Engineer: The site on GreA, a transcription elongation factor from Eubacteriales, mixes acidic side chains with prolines and aromatic rings, many of them on loops. How does a small helical binder suit both the charged and the greasy parts?

The target sequence is: MAKEYKMTQEKLEALKQELYYLRTERADEVNNKLKEARSFGDLSENSEYDEAKNEQGKLYSRIHELDNILENAVIVSESELPTDRVGVGSRVLLQYGDDEPEWVLVVGSQEADPWAGKISDESPLGRAIMDGKPGQTVSFLSPAGVQECTILEIQ

The 69-residue starting minibinder is: SEEESRDERDERRIRELRARVAELLEERGIEDPEVRAEIRRMERRALADLDNEEAVEAFEEIIEIVERR

Co-folded model of the target and the binder:
Amino acid sequence: MAKEYKMTQEKLEALKQELYYLRTERADEVNNKLKEARSFGDLSENSEYDEAKNEQGKLYSRIHELDNILENAVIVSESELPTDRVGVGSRVLLQYGDDEPEWVLVVGSQEADPWAGKISDESPLGRAIMDGKPGQTVSFLSPAGVQECTILEIQ
Amino acid sequence: SEEESRDERDERRIRELRARVAELLEERGIEDPEVRAEIRRMERRALADLDNEEAVEAFEEIIEIVERR
Repeated sequence: MAKEYKMTQEKLEALKQELYYLRTERADEVNNKLKEARSFGDLSENSEYDEAKNEQGKLYSRIHELDNILENAVIVSESELPTDRVGVGSRVLLQYGDDEPEWVLVVGSQEADPWAGKISDESPLGRAIMDGKPGQTVSFLSPAGVQECTILEIQ
Repeated sequence: SEEESRDERDERRIRELRARVAELLEERGIEDPEVRAEIRRMERRALADLDNEEAVEAFEEIIEIVERR
């Protein structure tokens, strides 16, 4: 079963630019390194050749990964999201007990950054609030036990 | 006895570090509700979306922040 990669349009375009760079400029750089390494005829050049081959392997591995991500990308736009249910792209105001509420942004796993408040839709918290409504209390399992929060607002 | 998994070790470590944060707050006499709320927010984010290894690192950083106060 193919994995879906939820992302914003901005992220999709960034990945396309990376792929283009890898297939053009980066590929040329690696191929030139291989060509130069092969022109030397002694044992010291085997390590340079080995390093260039390692770079080539990483290059092709990343290209393959990007091809798969882009082939299975699903675009989510904030402007199309309803404000009555949490979805990918939603900005959600969460309350933890008596603490001050805090805003989080629900994003795809490729964009997650919990310290910046960008919570993956596949995380325990993200799964718990997904499809949730304002006023709803959710719970999720964390390494420190069950945590609870209340959805106050969805933008 | 059976060997503890990496995840079980990390979970135990997280509980220890969380207890250490609470202990430090008392030792340092940090009672300012805004500061305590900030610490709780950091703890929540460490627990919400980080894998266990990343959460351990995050709690170690929280301890360092409390120690500087």

Analyst: All the structures and binding effects here come from computation, not measurement. Each trial is compared with the best design so far, the working design. At first that is the starting sequence, which has no reliable modelled position on the target.

Engineer: Take R45E, in the binder's second helix, where the arginine has no contacts we can assign. Does it hurt predicted binding?

Analyst: Yes, it hurts in the prediction, so R45 stays. The variant has no reliable placement either. Swapping a positive charge for a negative one may suit an acidic site poorly, but no contact confirms that.

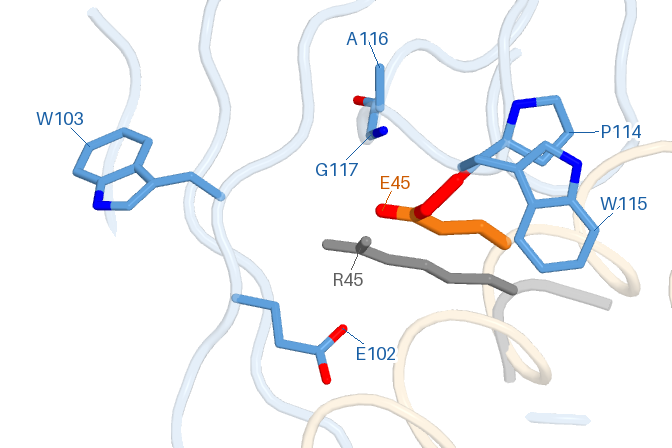
Binder mutation R45E near target E102, P114 and W115, with the old side chain gray, the new one orange and target residues blue. Each close-up shows one of several predicted models, with close polar atoms joined by dashes; only those that persist from model to model count as bonds in the text.

Engineer: A48G and D49A in the second helix come with A55Q and I65E in the third, again with no known contacts. In which direction do they push predicted binding?

Analyst: Nowhere; it stays about level, and none is kept. The placement is still uncertain, and individual effects could be hidden within the group.

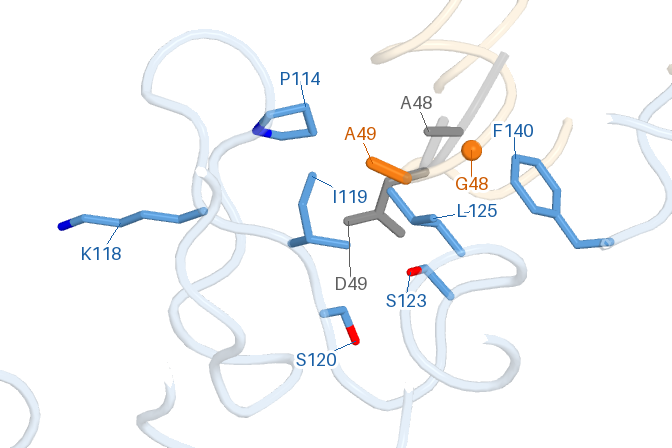
Binder mutations D49A and A48G, with target P114, S123, L125 and F140.

Engineer: R44M and L47H change two second-helix residues with no established partners. Do they make a better or a worse predicted binder?

Analyst: A worse one, by the prediction, and both are dropped. One removes a charge and the other makes a greasy position more polar, but without a dependable complex I can't say which matters.

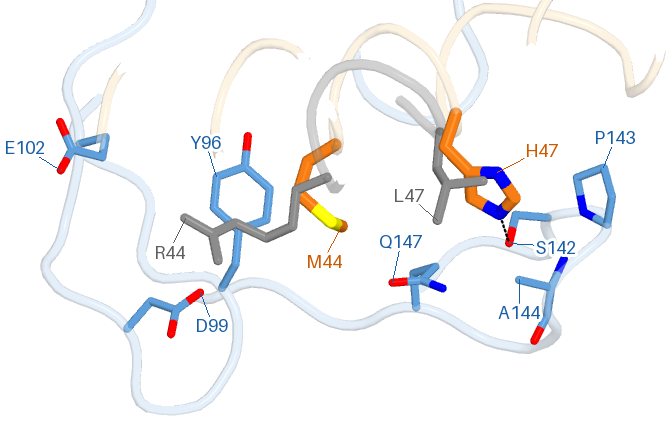
Binder mutations L47H and R44M, with target Y96, D99, E102 and S142.

Engineer: I14W and R18A in the first helix join R44M and R45W, all at positions with unknown contacts. True or false: they strengthen predicted binding.

Analyst: False; computed binding gets weaker, and the starting sequence stands. The set trades three arginines for nonpolar residues and brings in two bulky rings. The binder still finds no clear position, so the cause is open.

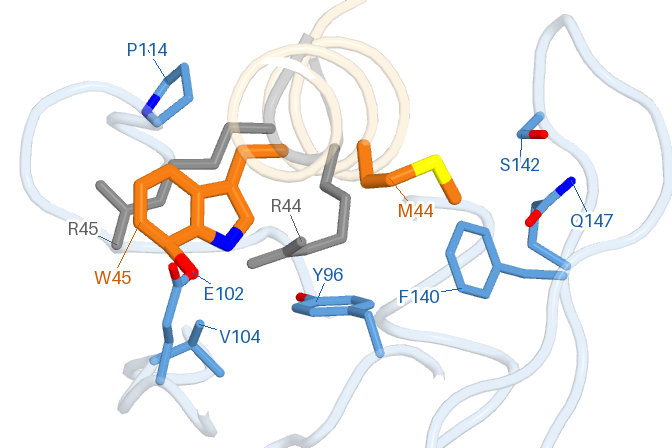
Binder mutations R44M and R45W, with target Y96, E102, P114 and F140.

Engineer: D49G and L50F sit where the second helix turns into a loop, and neither old residue has a defined contact. Is this variant predicted to be tighter or looser?

Analyst: Tighter, in the model, and it becomes the working design. Contacts can now be read: binder F50 lies against target P114 and W115, while G49 grazes P114 and I119. An aromatic ring suits proline and tryptophan, and glycine may ease the close approach, though this trial can't divide the credit.

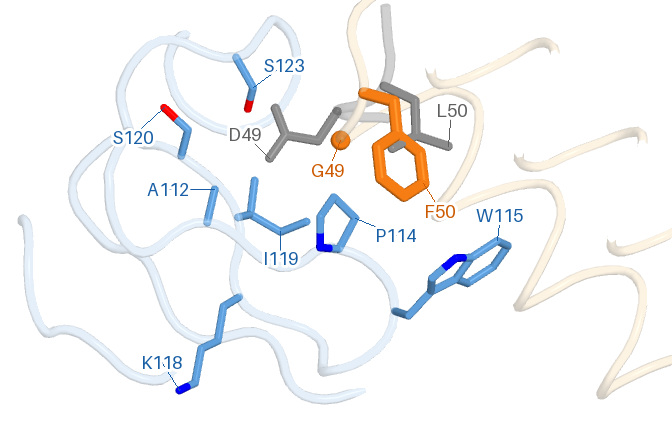
Binder mutations D49G and L50F, with target P114, W115 and I119.

Engineer: Binder R41, in the second helix, rests against target E102. With R41Y, would the modelled hold be firmer?

Analyst: No, it is predicted to be less firm, so R41 stays. Tyrosine still meets E102, and binder R45 gains a hydrogen bond to the backbone of target P114. Losing a positive charge beside the glutamate probably outweighs that.

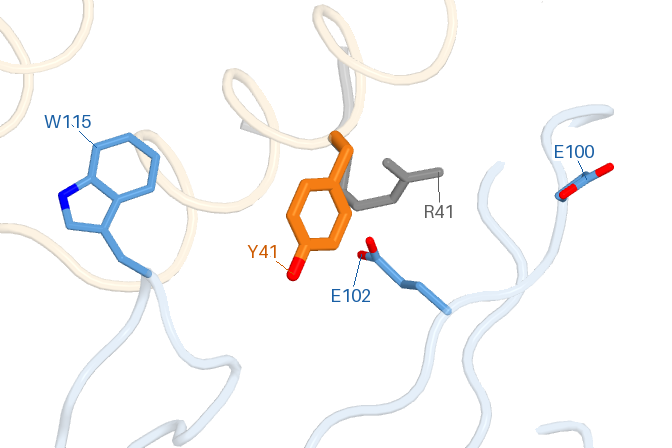
Binder mutation R41Y, with target E100, E102 and W115.

Engineer: Binder A58, in the third helix, touches target W115. Does A58P hurt predicted binding?

Analyst: Yes, computed binding suffers, and alanine remains. Proline touches W115 too, so the contacts don't explain it. Proline lacks the backbone NH that a helix uses for hydrogen bonding, and it may distort this one.

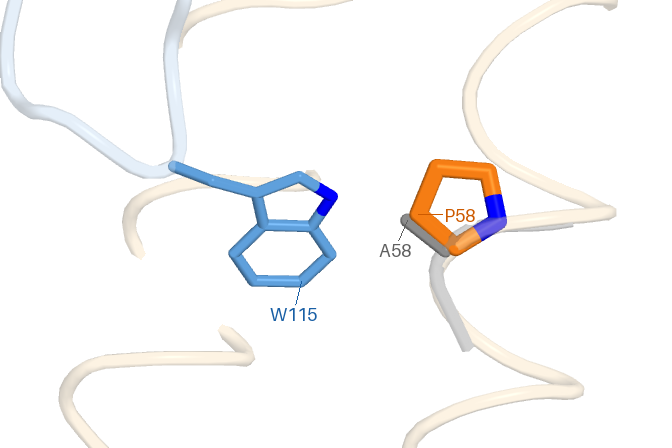
Binder mutation A58P, with target W115.

Engineer: Binder R45 now forms a salt bridge with target E102, lies against P114 and W115, and hydrogen-bonds to the W115 backbone. In which direction does R45I push predicted binding?

Analyst: Upward, in the prediction, and I45 is carried forward. It gives up both polar bonds but keeps the packing on P114 and W115. Binder L47 also reaches target S142, and binder A48 gains a backbone-to-backbone hydrogen bond with target L125. A compact, uncharged side chain may let the helix sit closer, which also fits the poor showing of glutamate here.

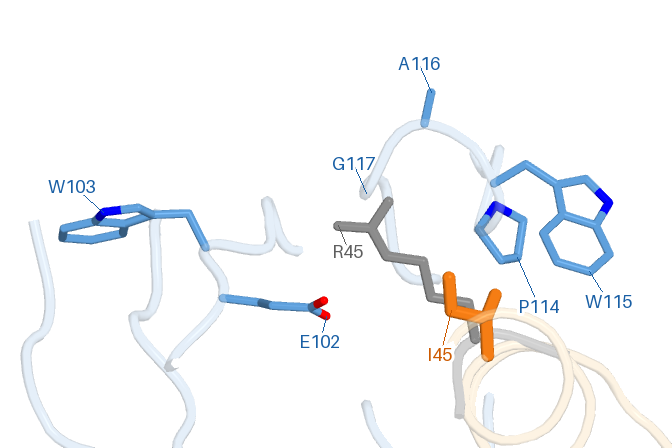
Binder mutation R45I, with target E102, P114 and W115.

Engineer: F50L restores leucine in the binder's loop, where phenylalanine covers target P114 and W115. Is that a better or a worse predicted binder?

Analyst: A worse one, as computed, so F50 stays. Leucine reaches the same two residues, and binder R15 gains a hydrogen bond to the backbone of target P143, but the bond from binder A48 to target L125 disappears. This isolates a benefit of phenylalanine, whose broad ring probably steadies the neighbouring helix end.

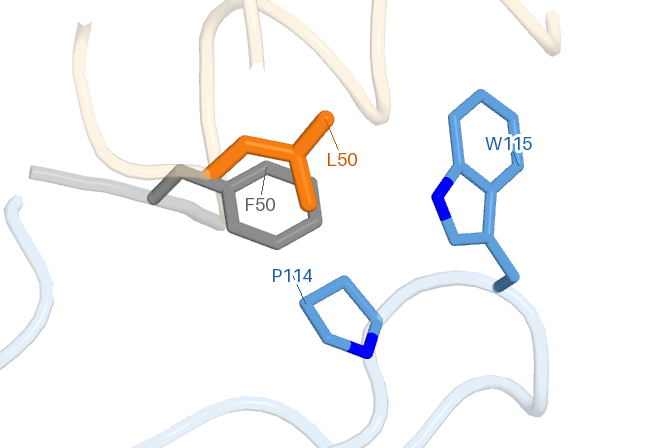
Binder mutation F50L, with target P114 and W115.

Engineer: Binder R18, in the first helix, contacts target A144, and A58 contacts W115. True or false: R18L with A58V strengthens predicted binding.

Analyst: False; modelled binding weakens, and neither is kept. L18 only brushes A144, while V58 still meets W115. Leucine's shorter reach could be responsible, or valine could fit its helix less comfortably than alanine.

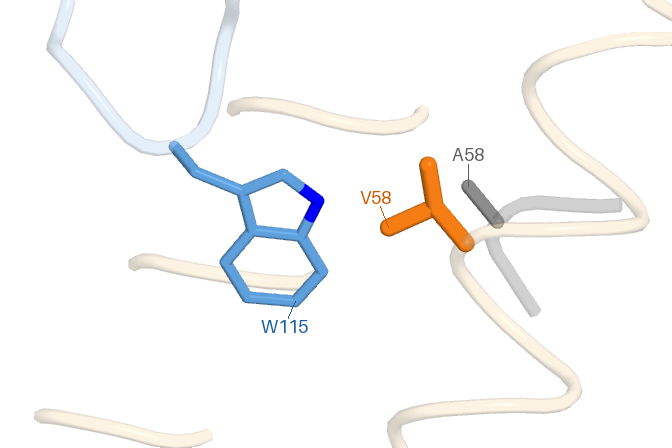
Binder mutation A58V, with target W115.

Engineer: Binder A48 rests on target L125 and F140, and bonds backbone to backbone with L125. Is A48G, on its own, predicted to be tighter or looser?

Analyst: Much tighter, by the prediction, and it joins the working design. Glycine loses that packing, keeps the L125 bond and adds a hydrogen bond from its backbone to target S123. Removing the methyl group likely lets the main chain settle closer. The earlier group containing A48G showed no gain, but it had other mutations and lacked F50 and I45.

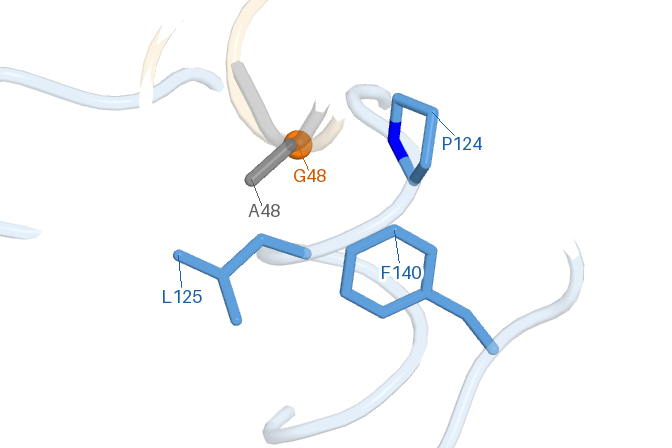
Binder mutation A48G, with target P124, L125 and F140.

Engineer: In the binder's first helix, E11 and I14 touch target P143, and R18 touches A144. Binder A55 has no consistent partner. With E11A, I14V, R18K and A55Q, would the modelled hold be firmer?

Analyst: Yes, it is predicted to be firmer, and all four are kept. A11, V14 and K18 preserve the old contacts, Q55 reaches P143, and binder L47 adds target Q147. The binder may fit more snugly around this loop, but no single mutation can claim the gain.

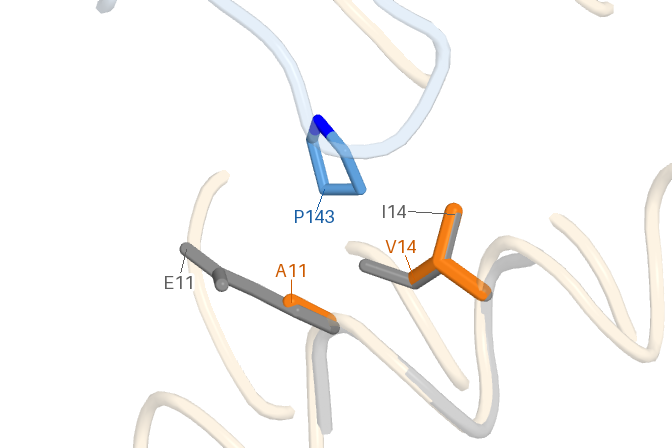
Binder mutations E11A and I14V, with target P143.

Engineer: Binder R40, in the second helix, makes a salt bridge with target D99. Does R40L hurt predicted binding?

Analyst: No, computed binding is essentially unchanged, and R40 stays. Leucine finds no lasting partner, while binder R44 loses its packing on D99 and L47 loses target Q147. The bridge seems dispensable, perhaps because R44 also offers D99 a positive charge.

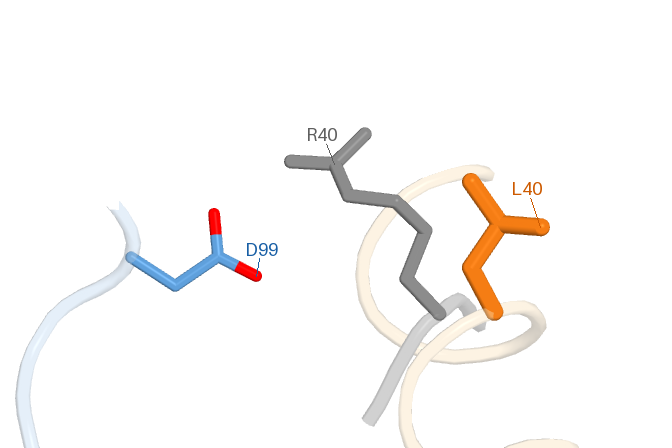
Binder mutation R40L, with target D99.

Engineer: Binder R44 lies against target Y96 and D99 and forms salt bridges with D99 and E102. Binder L47 meets target S142, A144 and Q147. In which direction do R44W and L47I push predicted binding?

Analyst: Sharply downward, in the model, so both are rejected. W44 contacts target L94, Y96, L125 and C149, while I47 meets F140 and Q147. Binder R15 bonds to the P143 backbone, and R40 packs against D99. Those additions probably can't repay two lost salt bridges, although the change at 47 may share the blame.

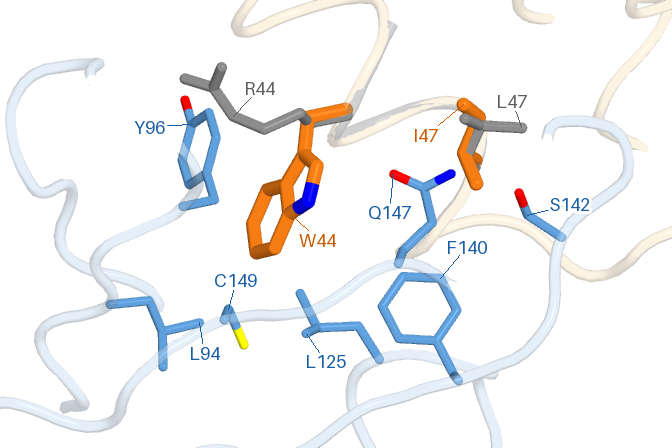
Binder mutations R44W and L47I, with target L94, Y96, L125, F140 and Q147.

Engineer: Binder M42, in the second helix, touches target W115, and I45 touches P114 and W115. Do M42R and I45T make a better or a worse predicted binder?

Analyst: Neither; the prediction is comparable, and the working design stands. Both new residues keep the same partners. Threonine is compact and branched like isoleucine, and arginine's long chain can lie on a ring as methionine's does, though opposing effects could also cancel.

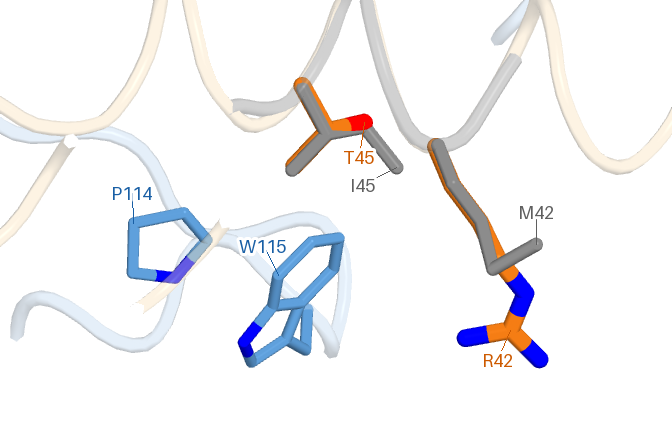
Binder mutations I45T and M42R, with target P114 and W115.

Engineer: Binder G49 makes only glancing contact with target P114 and S123. True or false: G49E strengthens predicted binding.

Analyst: False; computed binding weakens, so glycine remains. Glutamate packs on P114 and I119 and hydrogen-bonds to S123 and the S120 backbone, and binder R15 bonds to the P143 backbone. But binder E61 and I62 lose their contacts with target W115, and R44 loses its packing on D99. The added side chain seems to shift the binder, buying local contacts at the expense of others.

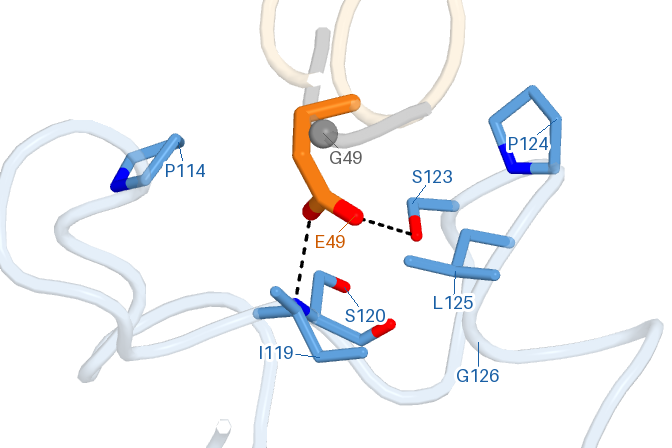
Binder mutation G49E, with target P114, I119, S120 and S123.

Engineer: Binder D51, in the loop, rests on target P124. Is D51Q predicted to be tighter or looser?

Analyst: Neither; predicted affinity about matches the working design, so D51 stays. Glutamine also rests on P124, suggesting that this contact doesn't need a charge.

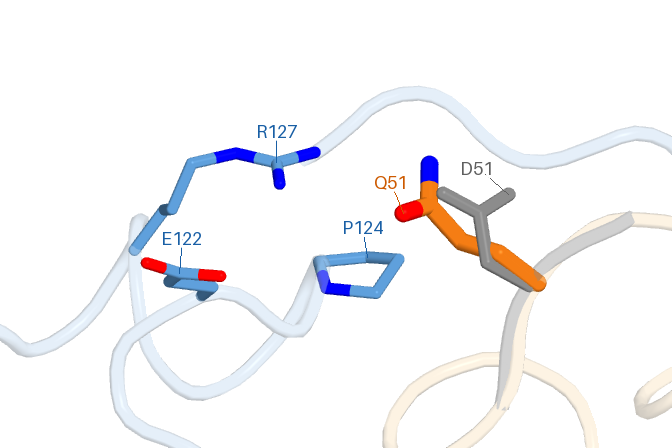
Binder mutation D51Q, with target E122, P124 and R127.

Engineer: Which design comes out best overall?

Analyst: The one carrying E11A, I14V, R18K, R45I, A48G, D49G, L50F and A55Q. It is predicted to bind far better than the start, with a confidently modelled interface.

Its sequence is: SEEESRDERDARRVRELKARVAELLEERGIEDPEVRAEIRRMERIALGGFDNEEQVEAFEEIIEIVERR

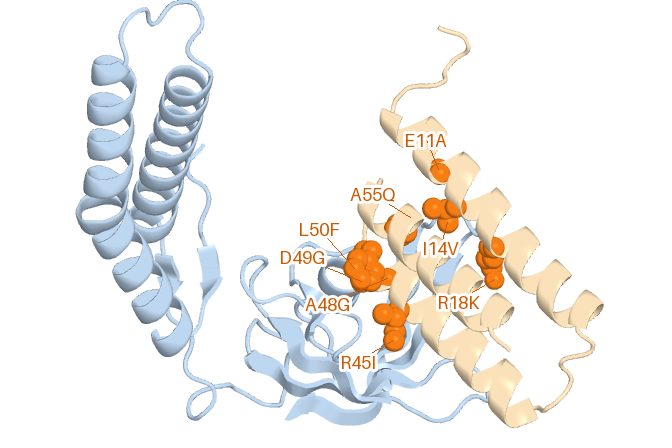
The final complex, with the target pale blue, the binder pale orange and side chains that differ from the start as orange spheres.

Engineer: What does this target want from a binder?

Analyst: The predictions favor covering target P114 and W115 with an aromatic ring at binder position 50 and a compact, uncharged residue at 45, with alanine at 58 alongside. They favor glycine at 48, whose backbone bonds to target S123 and L125, and glycine again at 49. Binder arginines at 41 and 44 suit the acidic patch of target D99 and E102, while binder A11, V14, K18, L47 and Q55 together fit around the target's P143 and A144 loop. Binder positions 40 and 51 look more tolerant, and perhaps 42 does too.

The predictions argue against glutamate at 45 or 49, proline at 58, tyrosine at 41, leucine at 50, and combinations that remove R44. Above all, they favor leaving the end of the second helix free to approach the target, even where a larger side chain would add contacts.